# Fitting a minibinder to a fungal thioesterase domain

The surface covered by this binder combines a stretch of helix, several strands and the loops around them, with aromatic, aliphatic, polar and charged side chains close together. It belongs to a thioesterase domain-containing protein from Dikarya, and the binder is a miniprotein of 75 residues.

Target sequence: MAQPNLKDRRLEDYGYILEYRTRWSDNDQYAHMNNAIYYHLFDSIVNTYLIEKCGLVPKTSPLIGLVVSSYCQVPSDVLVPFLHRNSSRQFFAPVSFPDVLELGLRVNKLGSSSVSYEVGVFLKGESKPAAVGGYTHVFVGSESRKSTPMAQATREGLSKLLRPSGSNTAKL

Starting binder sequence: GETLLDRRDYHVDADDGDYEIRIELYRDDDDPDLYSVEHYVYLNGEELPPSAFEQRDVPYSEARETYNFFVSRHQ

All structures and outcomes here come from prediction, and none from laboratory measurement. Each round makes one or more substitutions in the baseline, the best design so far, and is judged against it. The starting design has no reliably predicted placement on the target.

## Round 1: V58->Y/H74->F

With V58->Y/H74->F, the modelled interaction gets stronger, and the binder settles into a defined position. Its Y58, on the fourth strand, lies against target N35 and hydrogen bonds to it, while F74, on the binder's helix, meets target V67. Tyrosine offers a ring and a hydroxyl to a polar amide, and phenylalanine offers a nonpolar face to valine. Either could be responsible, and both enter the baseline.

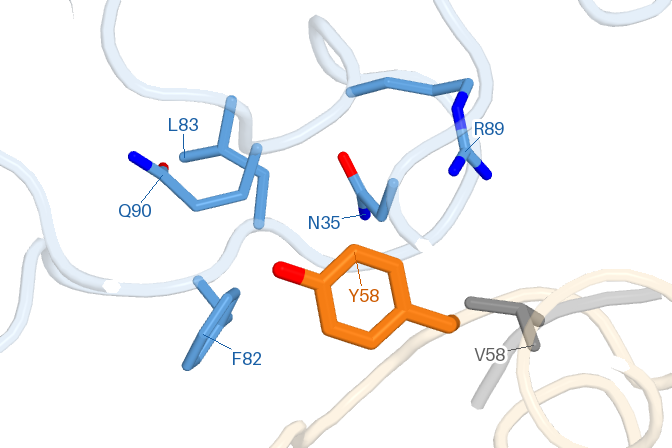
V58->Y near target N35, R89 and Q90, with the old side chain in gray, the new one in orange and target residues in blue. Each close-up shows one of several predicted models, with close polar atoms joined by dashes; the text follows the consensus of the predictions, so the two can differ.

## Round 2: R56->N/E62->H/E65->V

R56->N/E62->H/E65->V is expected to hurt. In the baseline, the binder's strand residue R56 has no consistent partner, while on its helix E62 sits near the like charge of target D28 and E65 hydrogen bonds to target N34. Removing a repulsion looks attractive, but valine cannot keep that hydrogen bond. The binder's placement becomes uncertain, so the cause cannot be traced, and the set is dropped.

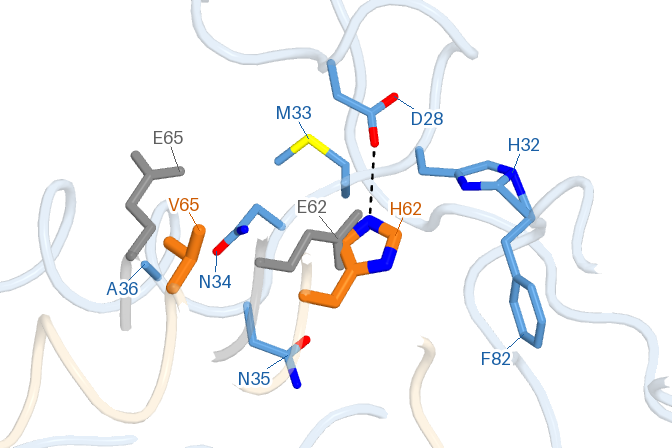
E62->H and E65->V near target D28, N34 and N35.

## Round 3: P59->Y

The loop substitution P59->Y is computed to be unfavorable. Binder P59 only grazes target Y30, yet with tyrosine the prediction no longer places the binder reliably. Proline restricts the backbone, so it may matter by shaping the connection between the last strand and the helix. It stays.

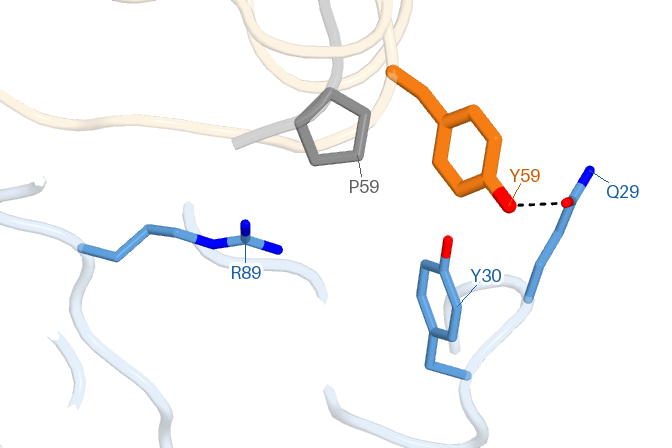
P59->Y near target Q29, Y30 and R89.

## Round 4: T66->S

T66->S makes the modelled interaction weaker. Binder T66, in the helix, has marginal contact with target A36, and serine removes just a methyl group, but the docking again becomes uncertain. So faint a contact does little to explain the result. Threonine is retained.

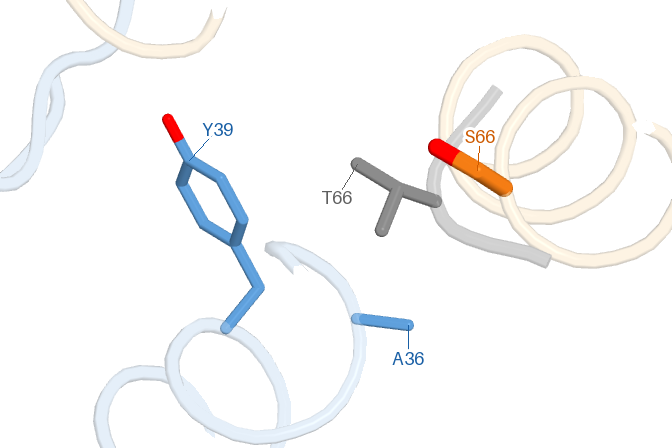
T66->S beside target A36 and Y39.

## Round 5: F74->V

F74->V is expected to help. Near the end of the binder's helix, phenylalanine contacts target V67, whereas valine reaches both V67 and V68. The binder shifts, bringing its A52 against target Q73 and its E62 against target N34, with a hydrogen bond to the backbone of N35. Binder R73 loses a hydrogen bond to target S70. A compact nonpolar group may let the helix sit more comfortably on this strand, and V74 joins the baseline.

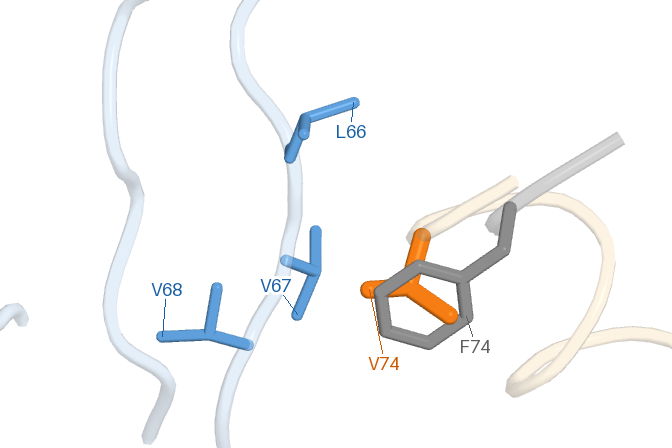
F74->V beside target L66, V67 and V68.

## Round 6: A14->I/F69->Y

After A14->I/F69->Y, the modelled interaction is much weaker. Binder I14, on the first strand, keeps alanine's contact with target V138 and adds S147. Binder Y69, on the helix, keeps phenylalanine's contacts with target Y39, H40 and D43 and adds a hydrogen bond to D43.

These local gains come with a shift in which binder V12 leaves target V68 and V138, and the backbone of binder D13 lets go of target S147. Added bulk at either position may pry the first strand away. Neither substitution is kept.

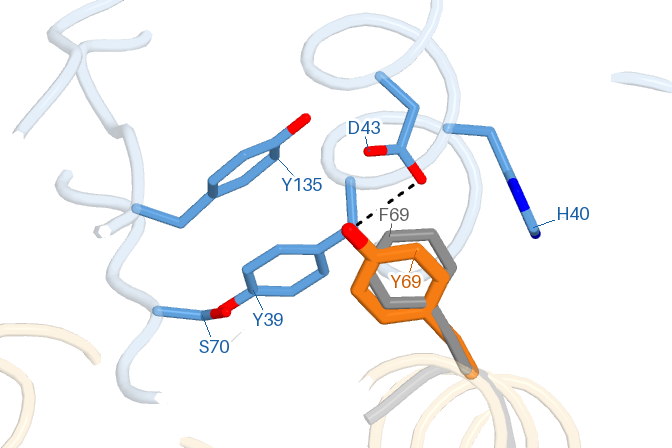
F69->Y among target Y39, H40 and D43.

## Round 7: R73->Q

R73->Q is computed to be strongly unfavorable. From the binder's helix, R73 lies against target D43 and V67, forming a salt bridge with the former and a backbone-to-backbone hydrogen bond with the latter. Glutamine preserves the V67 contacts but, being neutral, cannot form the salt bridge. Binder V12 also loses target L66 and V138, suggesting that arginine helps seat a wider patch. The baseline keeps R73.

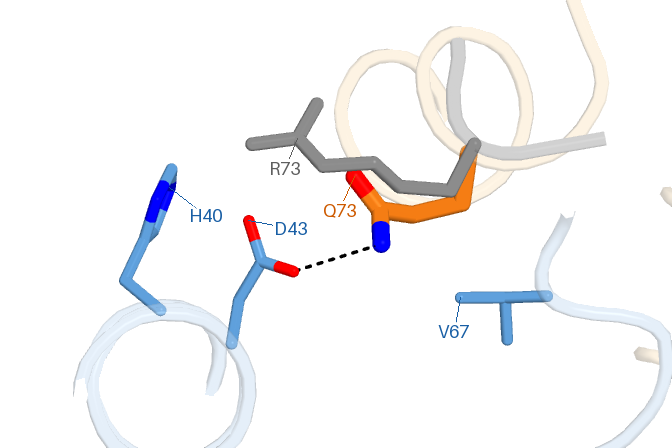
R73->Q near target H40, D43 and V67.

## Round 8: D13->Y

D13->Y leaves the modelled interaction essentially unchanged. This residue of the binder's first strand hydrogen bonds to target S147 through its backbone, which aspartate and tyrosine do equally. That probably explains why such different side chains are interchangeable. D13 remains.

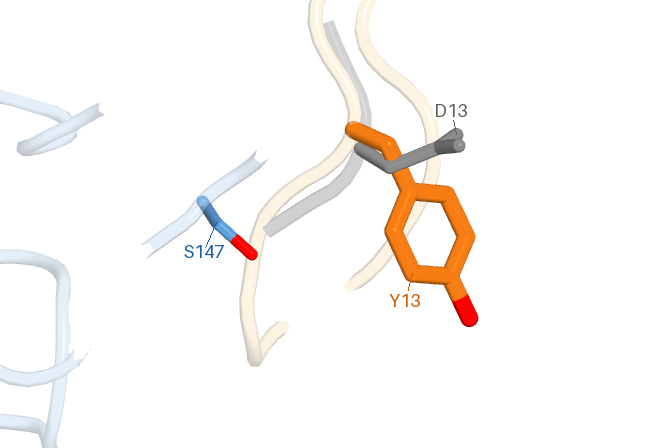
D13->Y beside target S147.

## Round 9: Y19->F

Y19->F, on the binder's second strand, is expected to hurt. Tyrosine contacts target V68 and V138, but phenylalanine reaches only V68. The binder moves, separating its S51 from target Y71 and breaking the hydrogen bond from its E65 to target N34. The hydroxyl has no identified hydrogen bond to the target, so it may contribute reach or help position the ring. Tyrosine stays.

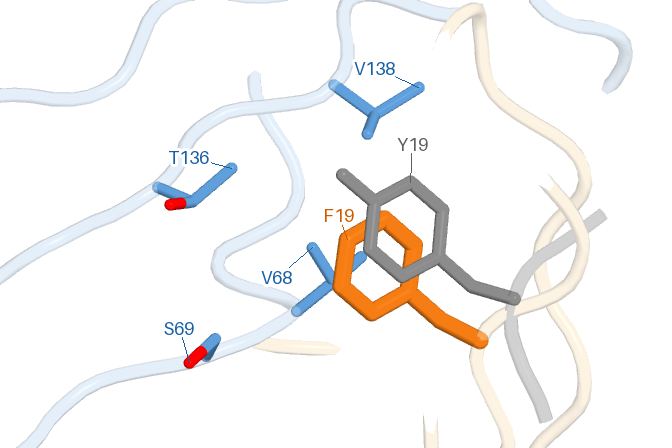
Y19->F near target V68, T136 and V138.

## Round 10: L48->N/F53->I/Q75->W

The modelled interaction becomes far weaker with L48->N/F53->I/Q75->W. Binder loop residue L48 brushes target S69, and strand residue F53 rests against target C72 and F92; neither replacement has a lasting contact. At the binder's terminus, W75 keeps the backbone hydrogen bond to target R145 and adds contact with V67. The binder shifts, and its V12, S51 and A52 lose contacts. Removing the F53 ring is a plausible cause, though not an isolated one, and all three are discarded.

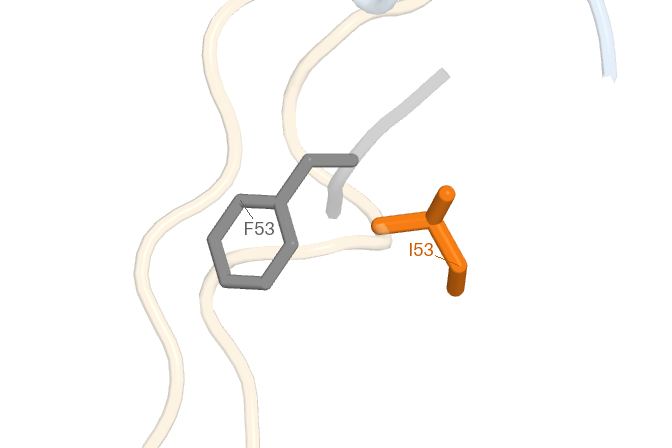
F53->I, with the old binder laid onto the new pose and no target residue close enough to be drawn.

## Round 11: P50->M

P50->M is computed to be favorable. Proline in this binder loop has no regular partner, while methionine reaches target Y71, its flexible, sulfur-containing chain being well suited to an aromatic ring. In the adjusted pose, binder S51 trades contact with Y71 for a hydrogen bond to the backbone of target S70. Binder R56 meets target R89, and binder Y58 moves from target N35 to hydrogen bond with D28. M50 is carried forward.

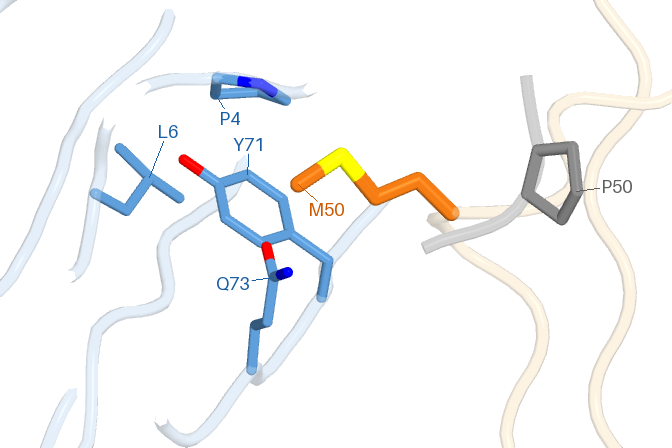
P50->M near target Y71 and Q73.

## Round 12: S51->D/R56->D

S51->D/R56->D makes the modelled interaction stronger. In the binder's loop, D51 keeps serine's hydrogen bond to the backbone of target S70 and also nestles against target S69, hydrogen bonding to it. A carboxylate is a good acceptor for such hydroxyl and backbone donors. Binder D56 has no persistent contact, but it removes an arginine that lay against the similarly charged target R89. Both changes could contribute, and both enter the baseline.

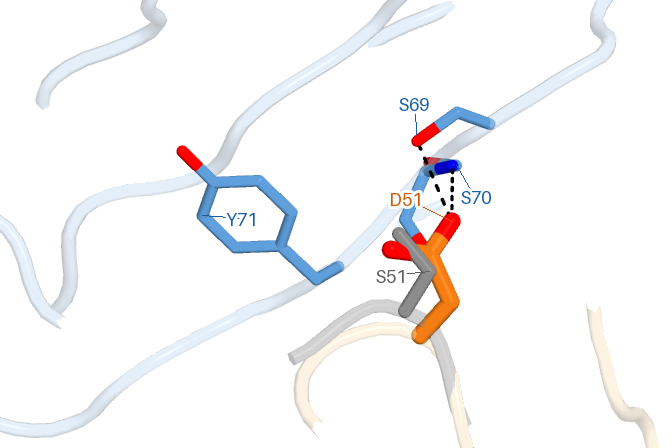
S51->D beside target S69, S70 and Y71.

## Round 13: R73->Q

On the present baseline, R73->Q is expected to hurt. Binder R73 now touches target Y39 and hydrogen bonds to S70, alongside its D43 salt bridge and V67 contacts. Glutamine holds V67 and hydrogen bonds to D43, but gives up Y39 and S70. The penalty is smaller than in round 7, perhaps because that neutral hydrogen bond partly substitutes for the charge pair. Arginine is retained.

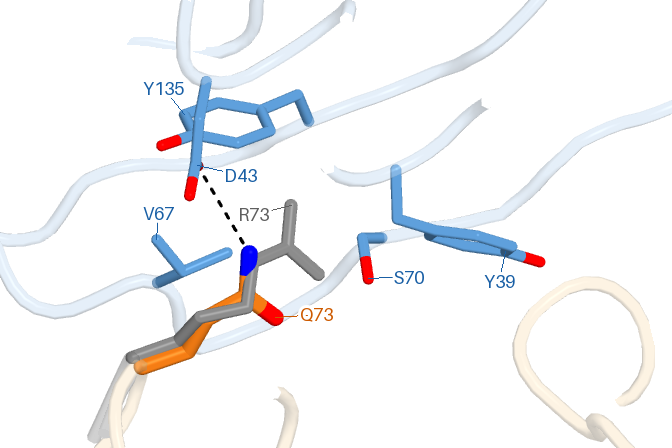
R73->Q near target Y39, D43, V67 and S70.

## Round 14: M50->E/R73->K

M50->E/R73->K is computed to be highly unfavorable. Binder M50 lies against target Y71 and Q73, whereas glutamate leaves both and merely skims target Q3. Binder K73 preserves the D43 salt bridge and V67 contacts, but loses target Y39 and S70. As the binder shifts, its V12 comes off target V68 and V138. A charge may be unwelcome beside Y71, or lysine may lack the breadth of arginine's guanidinium group; this round cannot separate the two. Both are dropped.

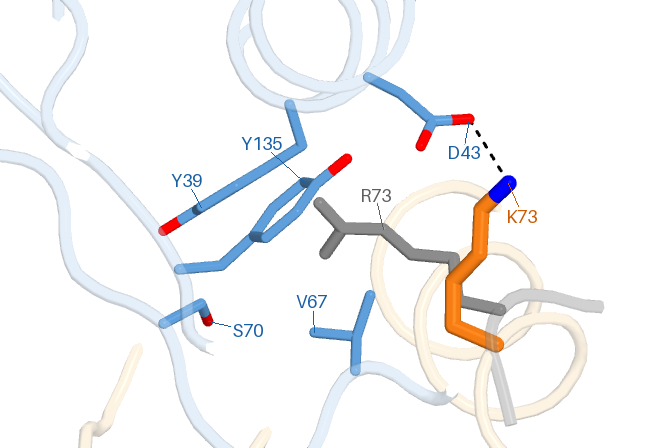
R73->K near target Y39, D43, V67 and S70.

## Round 15: D51->S/E62->S

With D51->S/E62->S, the modelled interaction weakens. Binder S51 loses aspartate's hydrogen bonds to target S69 and S70, while binder S62 gains one to target N34, which glutamate only approaches. The pose changes, drawing binder F53 off target N35 and A36. This fits a useful role for D51, although the second substitution prevents a clean test. The baseline stands.

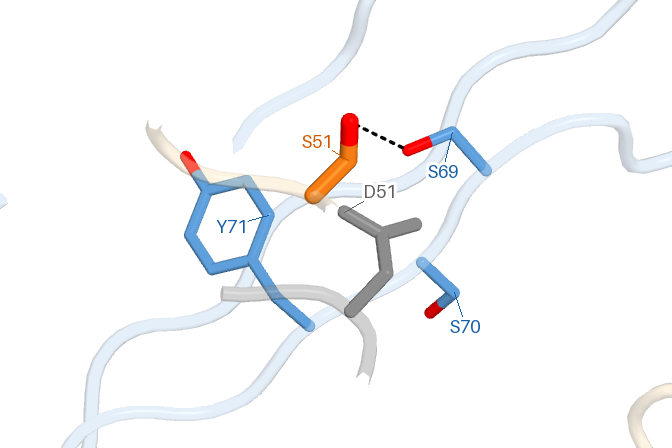
D51->S beside target S69, S70 and Y71.

## Round 16: F53->T/F69->Y

F53->T/F69->Y is expected to hurt considerably. Binder F53 now covers N35, A36 and Y39 on the target's helix, whereas the small, polar threonine makes only glancing contact with target S70 and Y71. Binder Y69 again adds a hydrogen bond to target D43, but the binder shifts and its D51, Q55 and D57 lose hydrogen bonds. Both designs with Y69 fare poorly, as do both without F53, though neither change appears alone. The two phenylalanines stay.

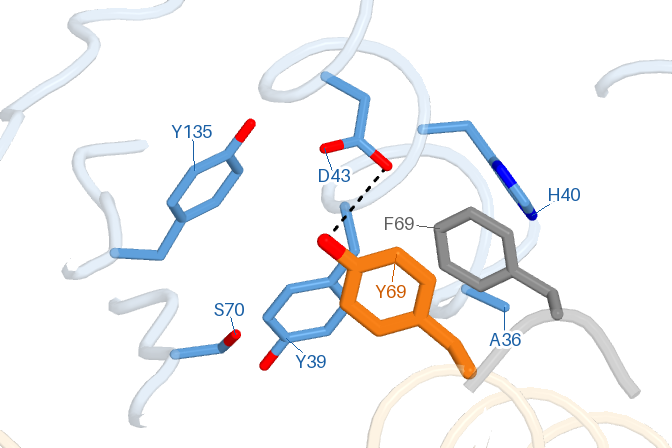
F69->Y among target A36, Y39, H40 and D43.

## Round 17: D15->E/H39->R/Y58->V

D15->E/H39->R/Y58->V strengthens the modelled interaction. Binder loop residue D15 already hydrogen bonds to target S112, S113 and S114. The longer glutamate lies against G111 and S112 and bonds to the backbone of all three serines, as well as the side chains of S113 and S114. On the binder's third strand, R39 replaces a histidine with no stable partner and reaches the side chain and backbone of target S70.

Binder V58 gives up tyrosine's contacts with target D28 and Y30, while the backbones of binder E54 and D56 gain hydrogen bonds to target N35 and Q90. The longer polar side chains and a reseated strand may outweigh that loss, but the credit cannot be divided. All three are kept.

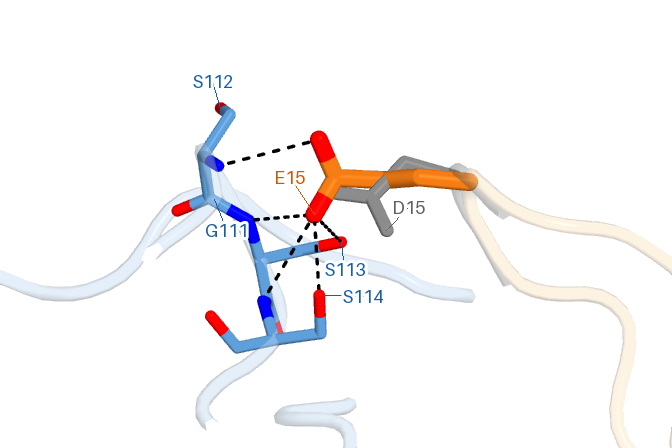
D15->E at the target loop formed by G111, S112, S113 and S114.

## The resulting design

The design from round 17 is the best overall, with a confidently modelled interface and a predicted interaction far stronger than at the start. It carries D15->E/H39->R/P50->M/S51->D/R56->D/F74->V, with position 58 back at its original valine.

Final binder sequence: GETLLDRRDYHVDAEDGDYEIRIELYRDDDDPDLYSVERYVYLNGEELPMDAFEQDDVPYSEARETYNFFVSRVQ

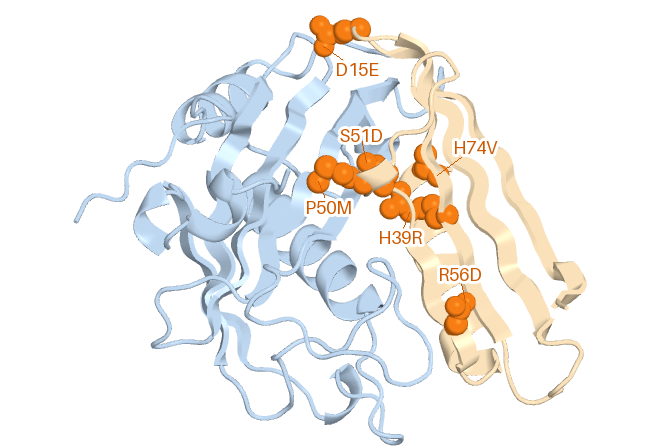
The whole final complex, with the target in pale blue, the binder in pale orange and side chains that differ from the start as orange spheres.

## What this target wants from a binder

The predictions favor nonpolar cover for target L66, V68 and V138, supplied by binder V12, A14, Y19 and I21, with tyrosine preferred to phenylalanine at 19. Binder F53 and F69 provide aromatic contact with the target's helix around Y39, and methionine at binder position 50 suits target Y71. Valine is favored over phenylalanine at binder position 74, although it has no steady target contact in the final model.

Among polar contacts, the best supported is binder R73 pairing with target D43. The favored designs also place carboxylates against the target's serines, with binder E15 at S112 to S114 and D51 at S69 and S70, and bring binder R39 to S70. These residues arrive in combinations, so their individual value is less certain.

The predictions argue against glutamine at binder position 73, tyrosine at 59 and serine at 66 and, more tentatively, against losing the F53 ring or adding a hydroxyl to F69. Above all, they disfavor local gains that come with a loss of contact elsewhere, especially between binder V12 and the target's nonpolar strands.